The target is large ribosomal subunit protein uL23 from Frankia alni, possibly one domain of it: MIPDPRDVILRPVVSEKSYGLLDENVYTFIVHPDANKTQIKLAVQQIFSVRVLRVNTINRQGKRKRTKHGWGHRSATKRALVSLAPGDTIEIFGGPGA

The starting binder is a nanobody (VHH) of 117 residues: QLQLVESGGGLVQAGGSMRLSCAASGFTYIYDMGWHRQAPGKQRELVAKIRDDSPDYDDSVKGRFTISRDNTKNTVYLQMNSLKVEDTAVYYCAAFGLTLSGWRDYWGQGTQVTVSS

The two are predicted to dock like this:
């Protein structure tokens, strides 16, 4: 169980693809690997004071990576694509031009 | 490059008024902003903070200080009225919010407020 919304929503994803989804009112976050869609929806609604229509998740299993002199470790990651209700937005990049 | 820039401090007579400003940059989303103060020889203490237009004040300043936030500029203001000598302190802006690297607390460098009798 992950009770704190700020432990559910870990950081934004910034990429060409995620930036393009903003035109569709879809926001992309790295979320806690154990968070389910309901927890993600509630966390986004509580943190950002918005209504969430849909959450899609993309899971990526963590693996250990071999290196020549030590361990590289890739933790399990989960991405959430969060669709907001019309009229609701998040100023996730500090607003347009300032 | 997270930055909090305070302005508006200085010298004022008791009973007077002063307005502090703090502009934040480098956050992708600011959860709350506020003001703390530190008088000489004392620990830093919360004065006021604001989240979603819901302010919270220390009892010592209720009714005299007003915190507000400009949602479009990531700027917080502290209107200080009926100032007392006891309000003399360095006032620090603080912000808690989301960055590209995760959730971060950040502090300004402080601005001196001196209330003379």
């Amino acid at each position: 169980m992950i009770p704190d919304p700020r432990d559910v929503i870990l950081r934004p994803v910034v990429s060409e693809k995620s930036y393009g989804l903003l035109d569709e009112n879809v926001y992309t976050f790295i979320v806690h690997p154990d968070a389910n869609k309901t927890q993600i929806k509630l966390a986004v609604q509580q943190i950002f004071s918005v209504r969430v229509l849909r959450v899609n998740t993309i899971n990526r299993q963590g693996k250990r990576k071999r290196t020549k002199h030590g361990w590289g470790h890739r933790s399990a990651t989960k991405r959430a694509l969060v669709s907001l209700a019309p009229g609701d937005t998040i100023e996730i990049f500090g607003g347009p031009g300032a | 490059q997270l930055q909090l820039v305070e302005s508006g401090g200085g010298l004022v007579q008791a009973g007077g008024s002063m307005r502090l400003s703090c502009a934040a940059s480098g956050f992708t989303y600011i959860y709350d902003m506020g003001w703390h103060r530190q008088a000489p020889g004392k620990q830093r203490e919360l004065v006021a903070k604001i989240r979603d237009d819901s302010p919270d004040y220390d009892d010592s300043v209720k009714g005299r200080f007003t915190i507000s936030r400009d949602n479009t500029k990531n700027t917080v203001y502290l209107q200080m009225n009926s100032l007392k000598v006891e309000d003399t302190a360095v006032y620090y802006c603080a912000a808690f919010g989301l960055t590209l690297s995760g959730w971060r607390d950040y502090w300004g460098q402080g601005t001196q407020v001196t209330v003379s009798s």

The site on the target includes Pro5, Arg6, Gln46, Ile47 and Phe48 in helices, Leu10, Arg11, Pro12 and Phe29 in strands, and Ile9, Val14, Ser49, Glu91, Ile92 and Ala98 in loops. The nanobody meets it with Thr28, Tyr29 and Tyr31 from CDR1, Arg51 and Asp52 from CDR2, and Phe96, Leu98, Leu100 and Trp103 from CDR3. Numbering is sequential along each chain and follows no antibody scheme.

All structures here are computational predictions, and every outcome is calculated from the modelled interface rather than measured. Each candidate is built on and compared with the parent sequence, meaning the best design so far.

The first candidate carries Arg51Glu/Phe96Met, and computed binding goes down sharply. In the parent sequence, Arg51 of CDR2 hydrogen bonds to the backbone of target Gln46, while Phe96 of CDR3 rests against target Arg6. The candidate cannot be placed reliably on the target. Glutamate cannot replace arginine as a hydrogen bond donor, which offers one explanation, but the effects of the two changes cannot be separated.

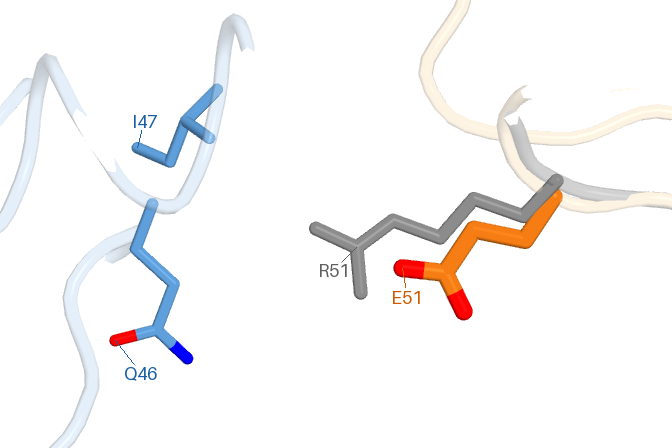
Arg51Glu laid onto the parent pose near target Gln46 and Ile47, with the old side chain gray, the new one orange and target residues blue. These views use one predicted model apiece and draw its polar contacts as dashes; some don't hold up in repeat predictions, and the text doesn't count them.

Leu98Phe, in CDR3, leaves computed binding about level. The leucine touches target Pro12, whereas the larger ring also reaches target Ile9, Leu10, Arg11, Phe29, Phe48 and Ile92. The pose shifts as well: binder Leu100 meets target Ile92, binder Tyr31 trades target Ile47 for Arg6, and CDR2 loses its hydrogen bonds to target Gln46 and Ser49. Gains and losses appear to cancel, and the parent sequence stays.

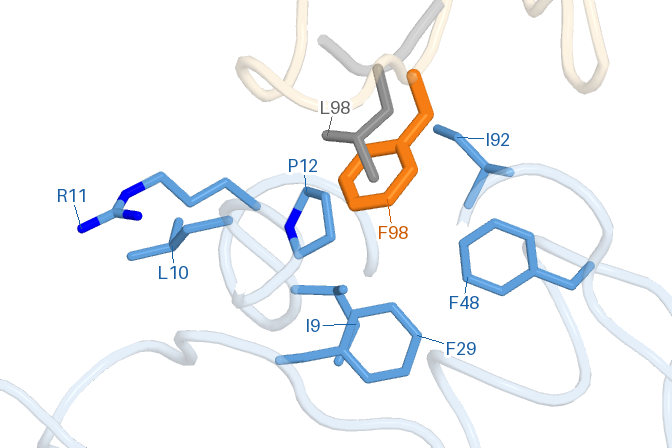
Leu98Phe among target Ile9, Leu10, Arg11, Pro12, Phe29, Phe48 and Ile92.

With Tyr31Trp in CDR1, computed binding goes down. The tyrosine lies against target Ile47, and the tryptophan version has no dependable pose. Both side chains are aromatic, so the bulkier indole may simply fit this space poorly.

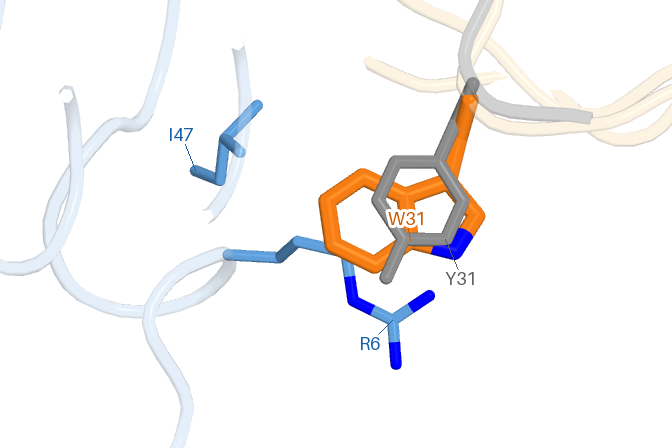
Tyr31Trp laid onto the parent pose beside target Arg6 and Ile47.

Trp103Gln sends computed binding far down. This CDR3 tryptophan hydrogen bonds to the backbone of target Arg6 and Ile9 while pressing against target Arg6 and Ile47. With glutamine, no convincing arrangement of the complex emerges. An amide can still form hydrogen bonds, so the result suggests that the broad, rigid ring matters too.

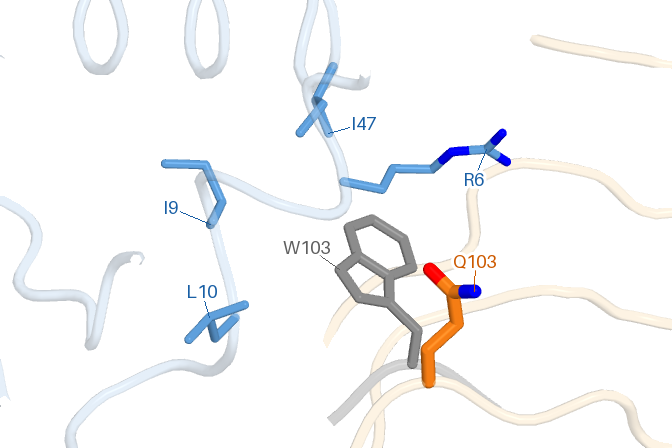
Trp103Gln laid onto the parent pose with target Arg6, Ile9, Leu10 and Ile47.

Asp53Gly makes little difference to computed binding. Neither residue at this CDR2 position keeps a steady contact with the target, which probably explains why losing the charge is tolerated. The change is not kept.

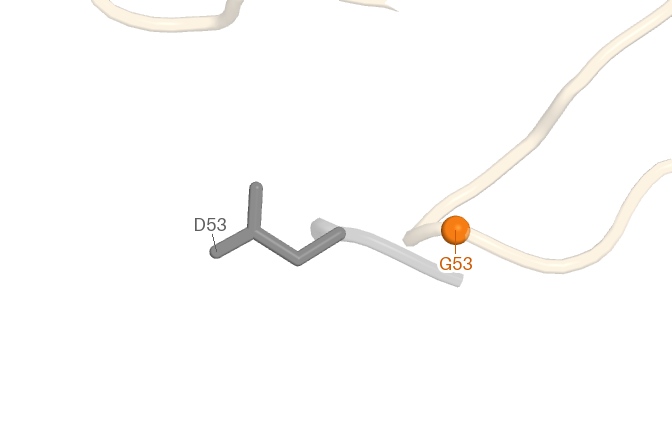
Asp53Gly, with no target residue near enough to be drawn.

When the change is Tyr29Gly, computed binding goes down. The CDR1 tyrosine hydrogen bonds to the backbone of target Ile47 and leans on target Phe48, but the position of the glycine variant is uncertain. Glycine removes the ring and makes a loop more flexible, and either could contribute.

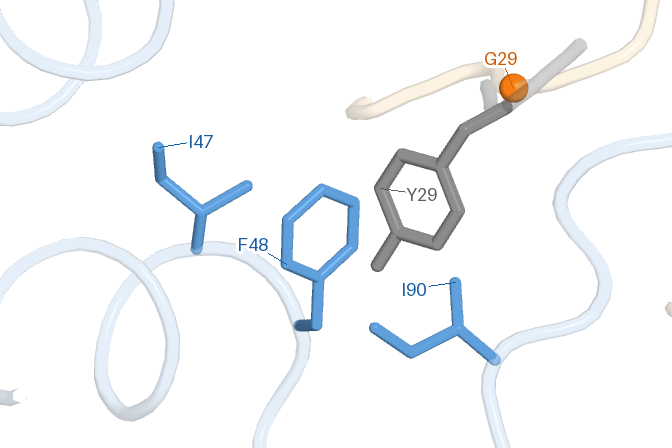
Tyr29Gly laid onto the parent pose near target Ile47, Phe48 and Ile90.

With Phe96Gln in CDR3, computed binding goes up. Phenylalanine only lies against target Arg6, whereas glutamine keeps that contact and adds a hydrogen bond to it. An amide oxygen is a good acceptor for arginine, so a polar residue plausibly suits this spot. Elsewhere, binder Tyr31 gains contact with target Arg6, and binder Leu98 with target Phe48. This candidate becomes the parent sequence.

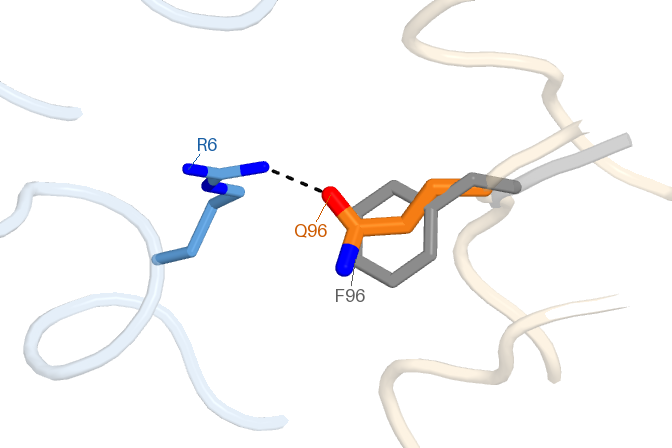
Phe96Gln beside target Arg6.

The next candidate carries Tyr29Phe, and computed binding rises. The tyrosine hydrogen bonds to the backbone of target Ile47 and, in this parent sequence, touches target Phe48 and Ile92. Phenylalanine gives up the hydrogen bond and settles against target Ile47 and Phe48. A hydroxyl must shed water to enter a nonpolar patch, and its hydrogen bond here may not repay that cost. The change is carried forward with Phe96Gln.

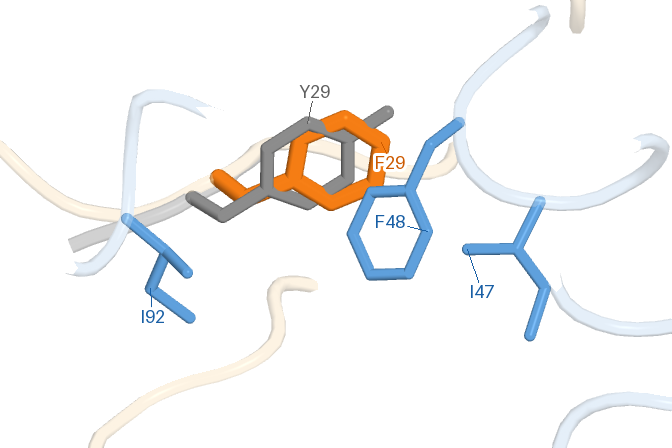
Tyr29Phe with target Ile47, Phe48 and Ile92.

Leu100Tyr holds computed binding roughly steady. The CDR3 leucine contacts target Val14, and tyrosine extends this to target Pro12. The position seems to have room for a ring without gaining from it, so leucine remains.

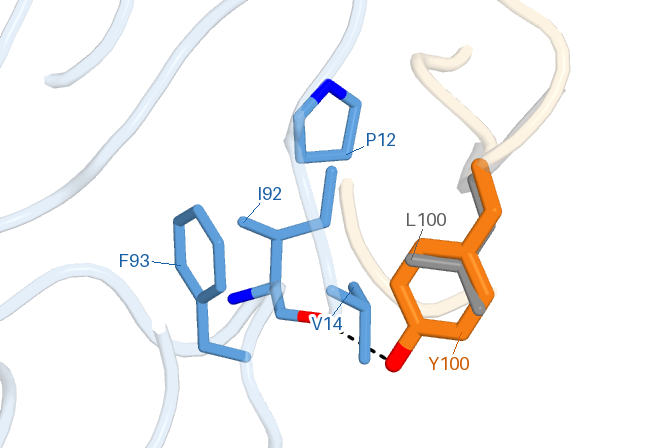
Leu100Tyr near target Pro12, Val14, Ile92 and Phe93.

With Leu98Glu/Thr99Glu, computed binding falls steeply. Binder Leu98 sits against target Pro12, Phe48 and Ile92, while its neighbour Thr99 only grazes target Arg11 and Pro12. The doubly charged loop yields no trustworthy pose. Burying a carboxylate among nonpolar residues is probably costly even with an arginine nearby, although neither change is tested alone.

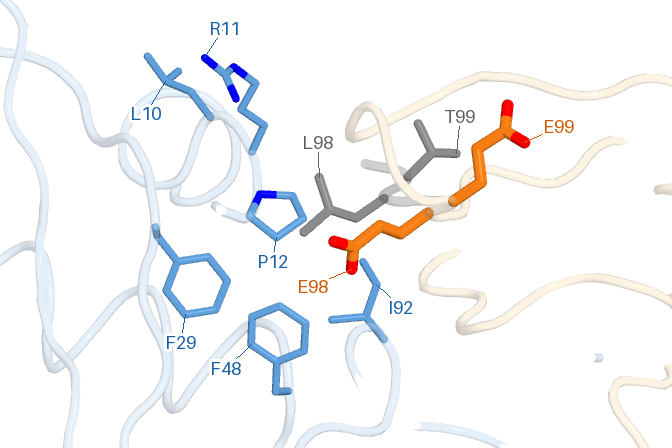
Leu98Glu/Thr99Glu laid onto the parent pose with target Leu10, Arg11, Pro12, Phe29, Phe48 and Ile92.

Asp32Ser/Gln96Phe takes computed binding down a long way. In the parent sequence, Asp32 of CDR1 brushes target Arg6 and binder Gln96 hydrogen bonds to it; the candidate has no reliable placement. Restoring phenylalanine undoes an earlier gain and likely explains part of the loss. Removing a negative charge near the arginine may add to it.

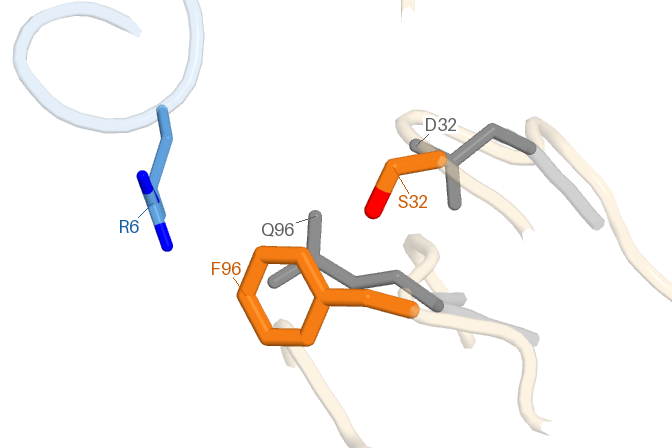
Asp32Ser/Gln96Phe around target Arg6.

For Phe29Tyr/Leu100Gly, computed binding goes down sharply. Binder Tyr29 regains its hydrogen bond to the backbone of target Ile47 and lies against target Phe48 and Ile92, an arrangement that earlier fared less well than that of phenylalanine. Binder Gly100 loses the leucine's contact with target Val14 and only skims target Arg11 and Pro12. Lost packing and a looser CDR3 may compound the reversal at position 29.

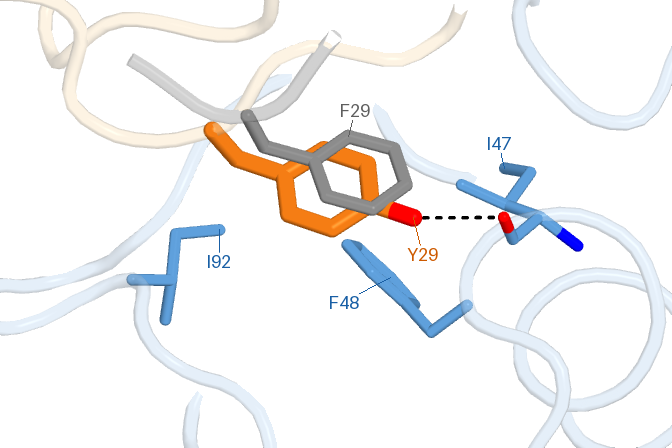
Phe29Tyr beside target Ile47, Phe48 and Ile92.

After Leu98Ile, computed binding is essentially unchanged. Both isomers touch target Pro12 and Phe48, and isoleucine exchanges target Ile92 for Arg11. Similar size and nonpolar character appear to count for more than the position of the branch. The parent sequence keeps leucine.

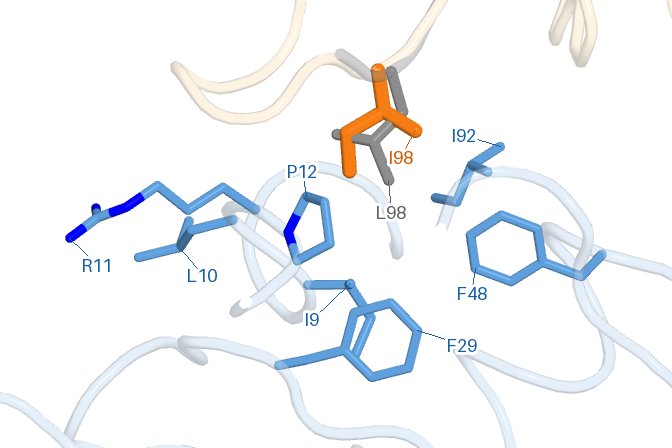
Leu98Ile among target Ile9, Leu10, Arg11, Pro12, Phe29, Phe48 and Ile92.

Tyr31Ala brings a large drop in computed binding. The tyrosine spans target Arg6 and Ile47, whereas alanine makes no lasting contact. Binder Asp32 gains a salt bridge with target Arg6, but binder Arg51 ends up near that same positive charge and loses its hydrogen bond to the backbone of target Gln46. The salt bridge evidently does not compensate. Together with the tryptophan result, this suggests that position 31 needs a side chain of about tyrosine's size.

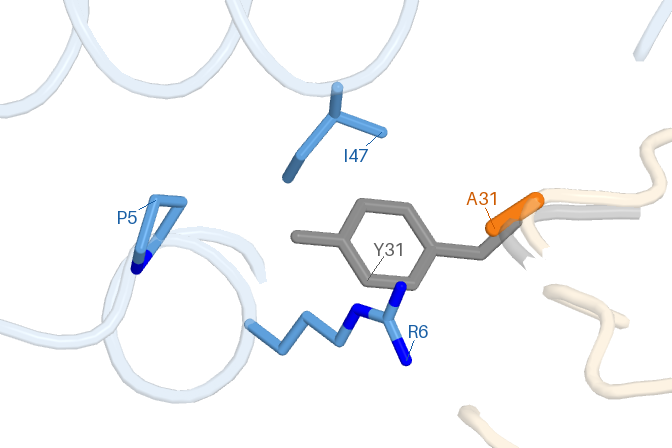
Tyr31Ala near target Pro5, Arg6 and Ile47.

With Leu98Phe/Ser101Gln, both in CDR3, computed binding goes up. Phenylalanine keeps the leucine's contacts with target Pro12, Phe48 and Ile92 and adds target Ile9, Leu10, Arg11 and Phe29. Binder residue 101 hardly reaches target Arg11 as either serine or glutamine. Fuller packing of this largely nonpolar pocket is an attractive explanation, but Leu98Phe alone was neutral in the starting design. The gain may therefore depend on Gln101 or on the changes adopted since. Both changes enter the parent sequence.

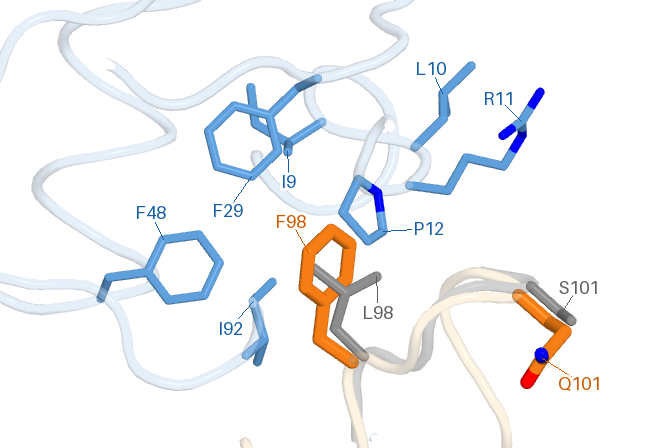
Leu98Phe/Ser101Gln with target Ile9, Leu10, Arg11, Pro12, Phe29, Phe48 and Ile92.

Phe98Met/Leu100Tyr moves computed binding down. Methionine retains much of the ring's packing but loses target Leu10 and Phe29. Binder Leu100 makes only glancing contacts in this parent sequence, while tyrosine rests on target Pro12 and Val14 and hydrogen bonds to the backbone of target Ile92. Binder Asp52 also gains a hydrogen bond to target Ser49. Since Leu100Tyr was neutral in an earlier parent sequence, losing the ring at 98 is the likelier cause, and the new hydrogen bonds do not offset the loss.

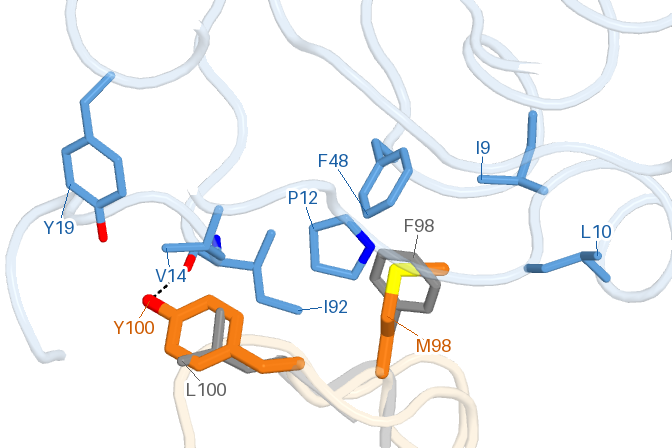
Phe98Met/Leu100Tyr with target Ile9, Leu10, Pro12, Val14, Tyr19, Phe48 and Ile92.

On making Phe29Gly in the binder, computed binding goes far down. The ring contacts target Ile47, Phe48 and Ile92, while glycine scarcely meets the first two. CDR1 rearranges: its Thr28 moves against target Phe48, and its Ile30 touches target Arg6 and forms a backbone hydrogen bond with the backbone of target Ile47. Meanwhile, binder Tyr31 loses target Arg6 and Ile47, and binder Arg51 loses its bond to target Gln46. The ring thus seems to help position its neighbours as well as supplying contact.

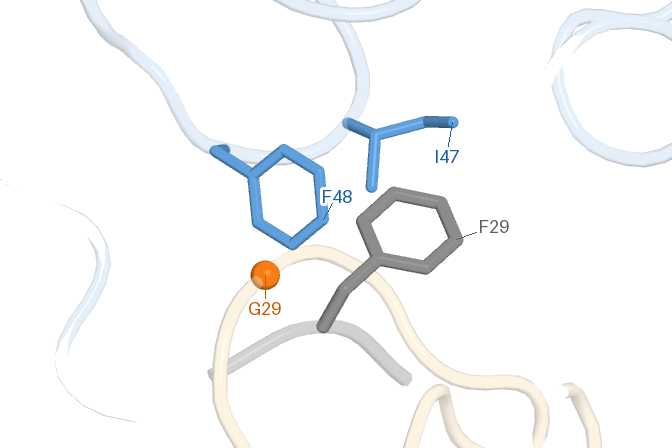
Phe29Gly near target Ile47 and Phe48, with the parent binder laid onto the new pose.

Phe98Gln/Gly102Thr drives computed binding down steeply. Binder Phe98 fills the pocket around target Pro12 and Phe48, and binder Gly102 lightly touches target Leu10 and Arg11. The candidate has no credible pose from which to read new contacts. A polar amide probably suits the pocket poorly, and threonine may crowd or reshape CDR3, but their shares are unknown.

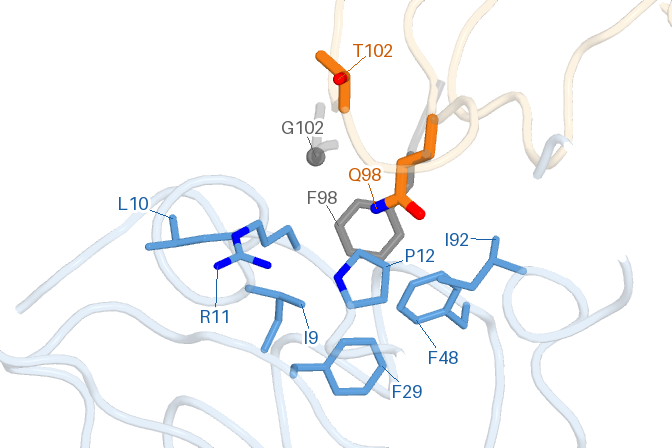
Phe98Gln/Gly102Thr laid onto the parent pose with target Ile9, Leu10, Arg11, Pro12, Phe29, Phe48 and Ile92.

The best design overall carries Tyr29Phe/Phe96Gln/Leu98Phe/Ser101Gln. Its computed binding is far above that of the start, and its interface is predicted with moderate confidence.

Its sequence is: QLQLVESGGGLVQAGGSMRLSCAASGFTFIYDMGWHRQAPGKQRELVAKIRDDSPDYDDSVKGRFTISRDNTKNTVYLQMNSLKVEDTAVYYCAAQGFTLQGWRDYWGQGTQVTVSS

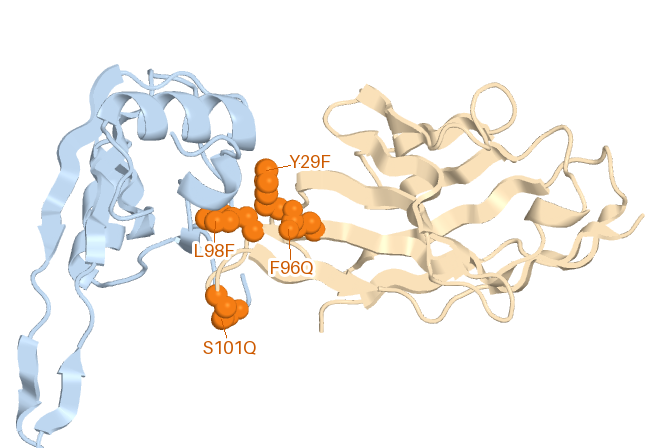
The whole final complex, with the target pale blue, the binder pale orange and the side chains that differ from the start as orange spheres.

Against this target, the predictions favor a binder that covers the nonpolar surface around target Pro12, Ile47, Phe48 and Ile92 and offers hydrogen bonds around target Arg6. Binder position 29 does best with phenylalanine, ahead of tyrosine. Position 98 wants a substantial hydrophobic side chain: leucine and isoleucine are comparable, and the best design has phenylalanine together with Gln101. Binder Tyr31 and Trp103 both lie against target Arg6 and Ile47, with the tryptophan also bonding to the target backbone. Binder Gln96 provides a polar partner for target Arg6, and binder Arg51 a donor for the backbone of target Gln46.

The predictions disfavor glycine at binder position 29, either alanine or tryptophan at 31, and glutamine at 103. Charged or polar residues at 98, glutamate at 51 and glycine at 100 also look unfavorable, although that evidence comes only from paired changes. Added contacts or hydrogen bonds do not by themselves raise predicted binding, and they appear a poor trade when an aromatic anchor is given up.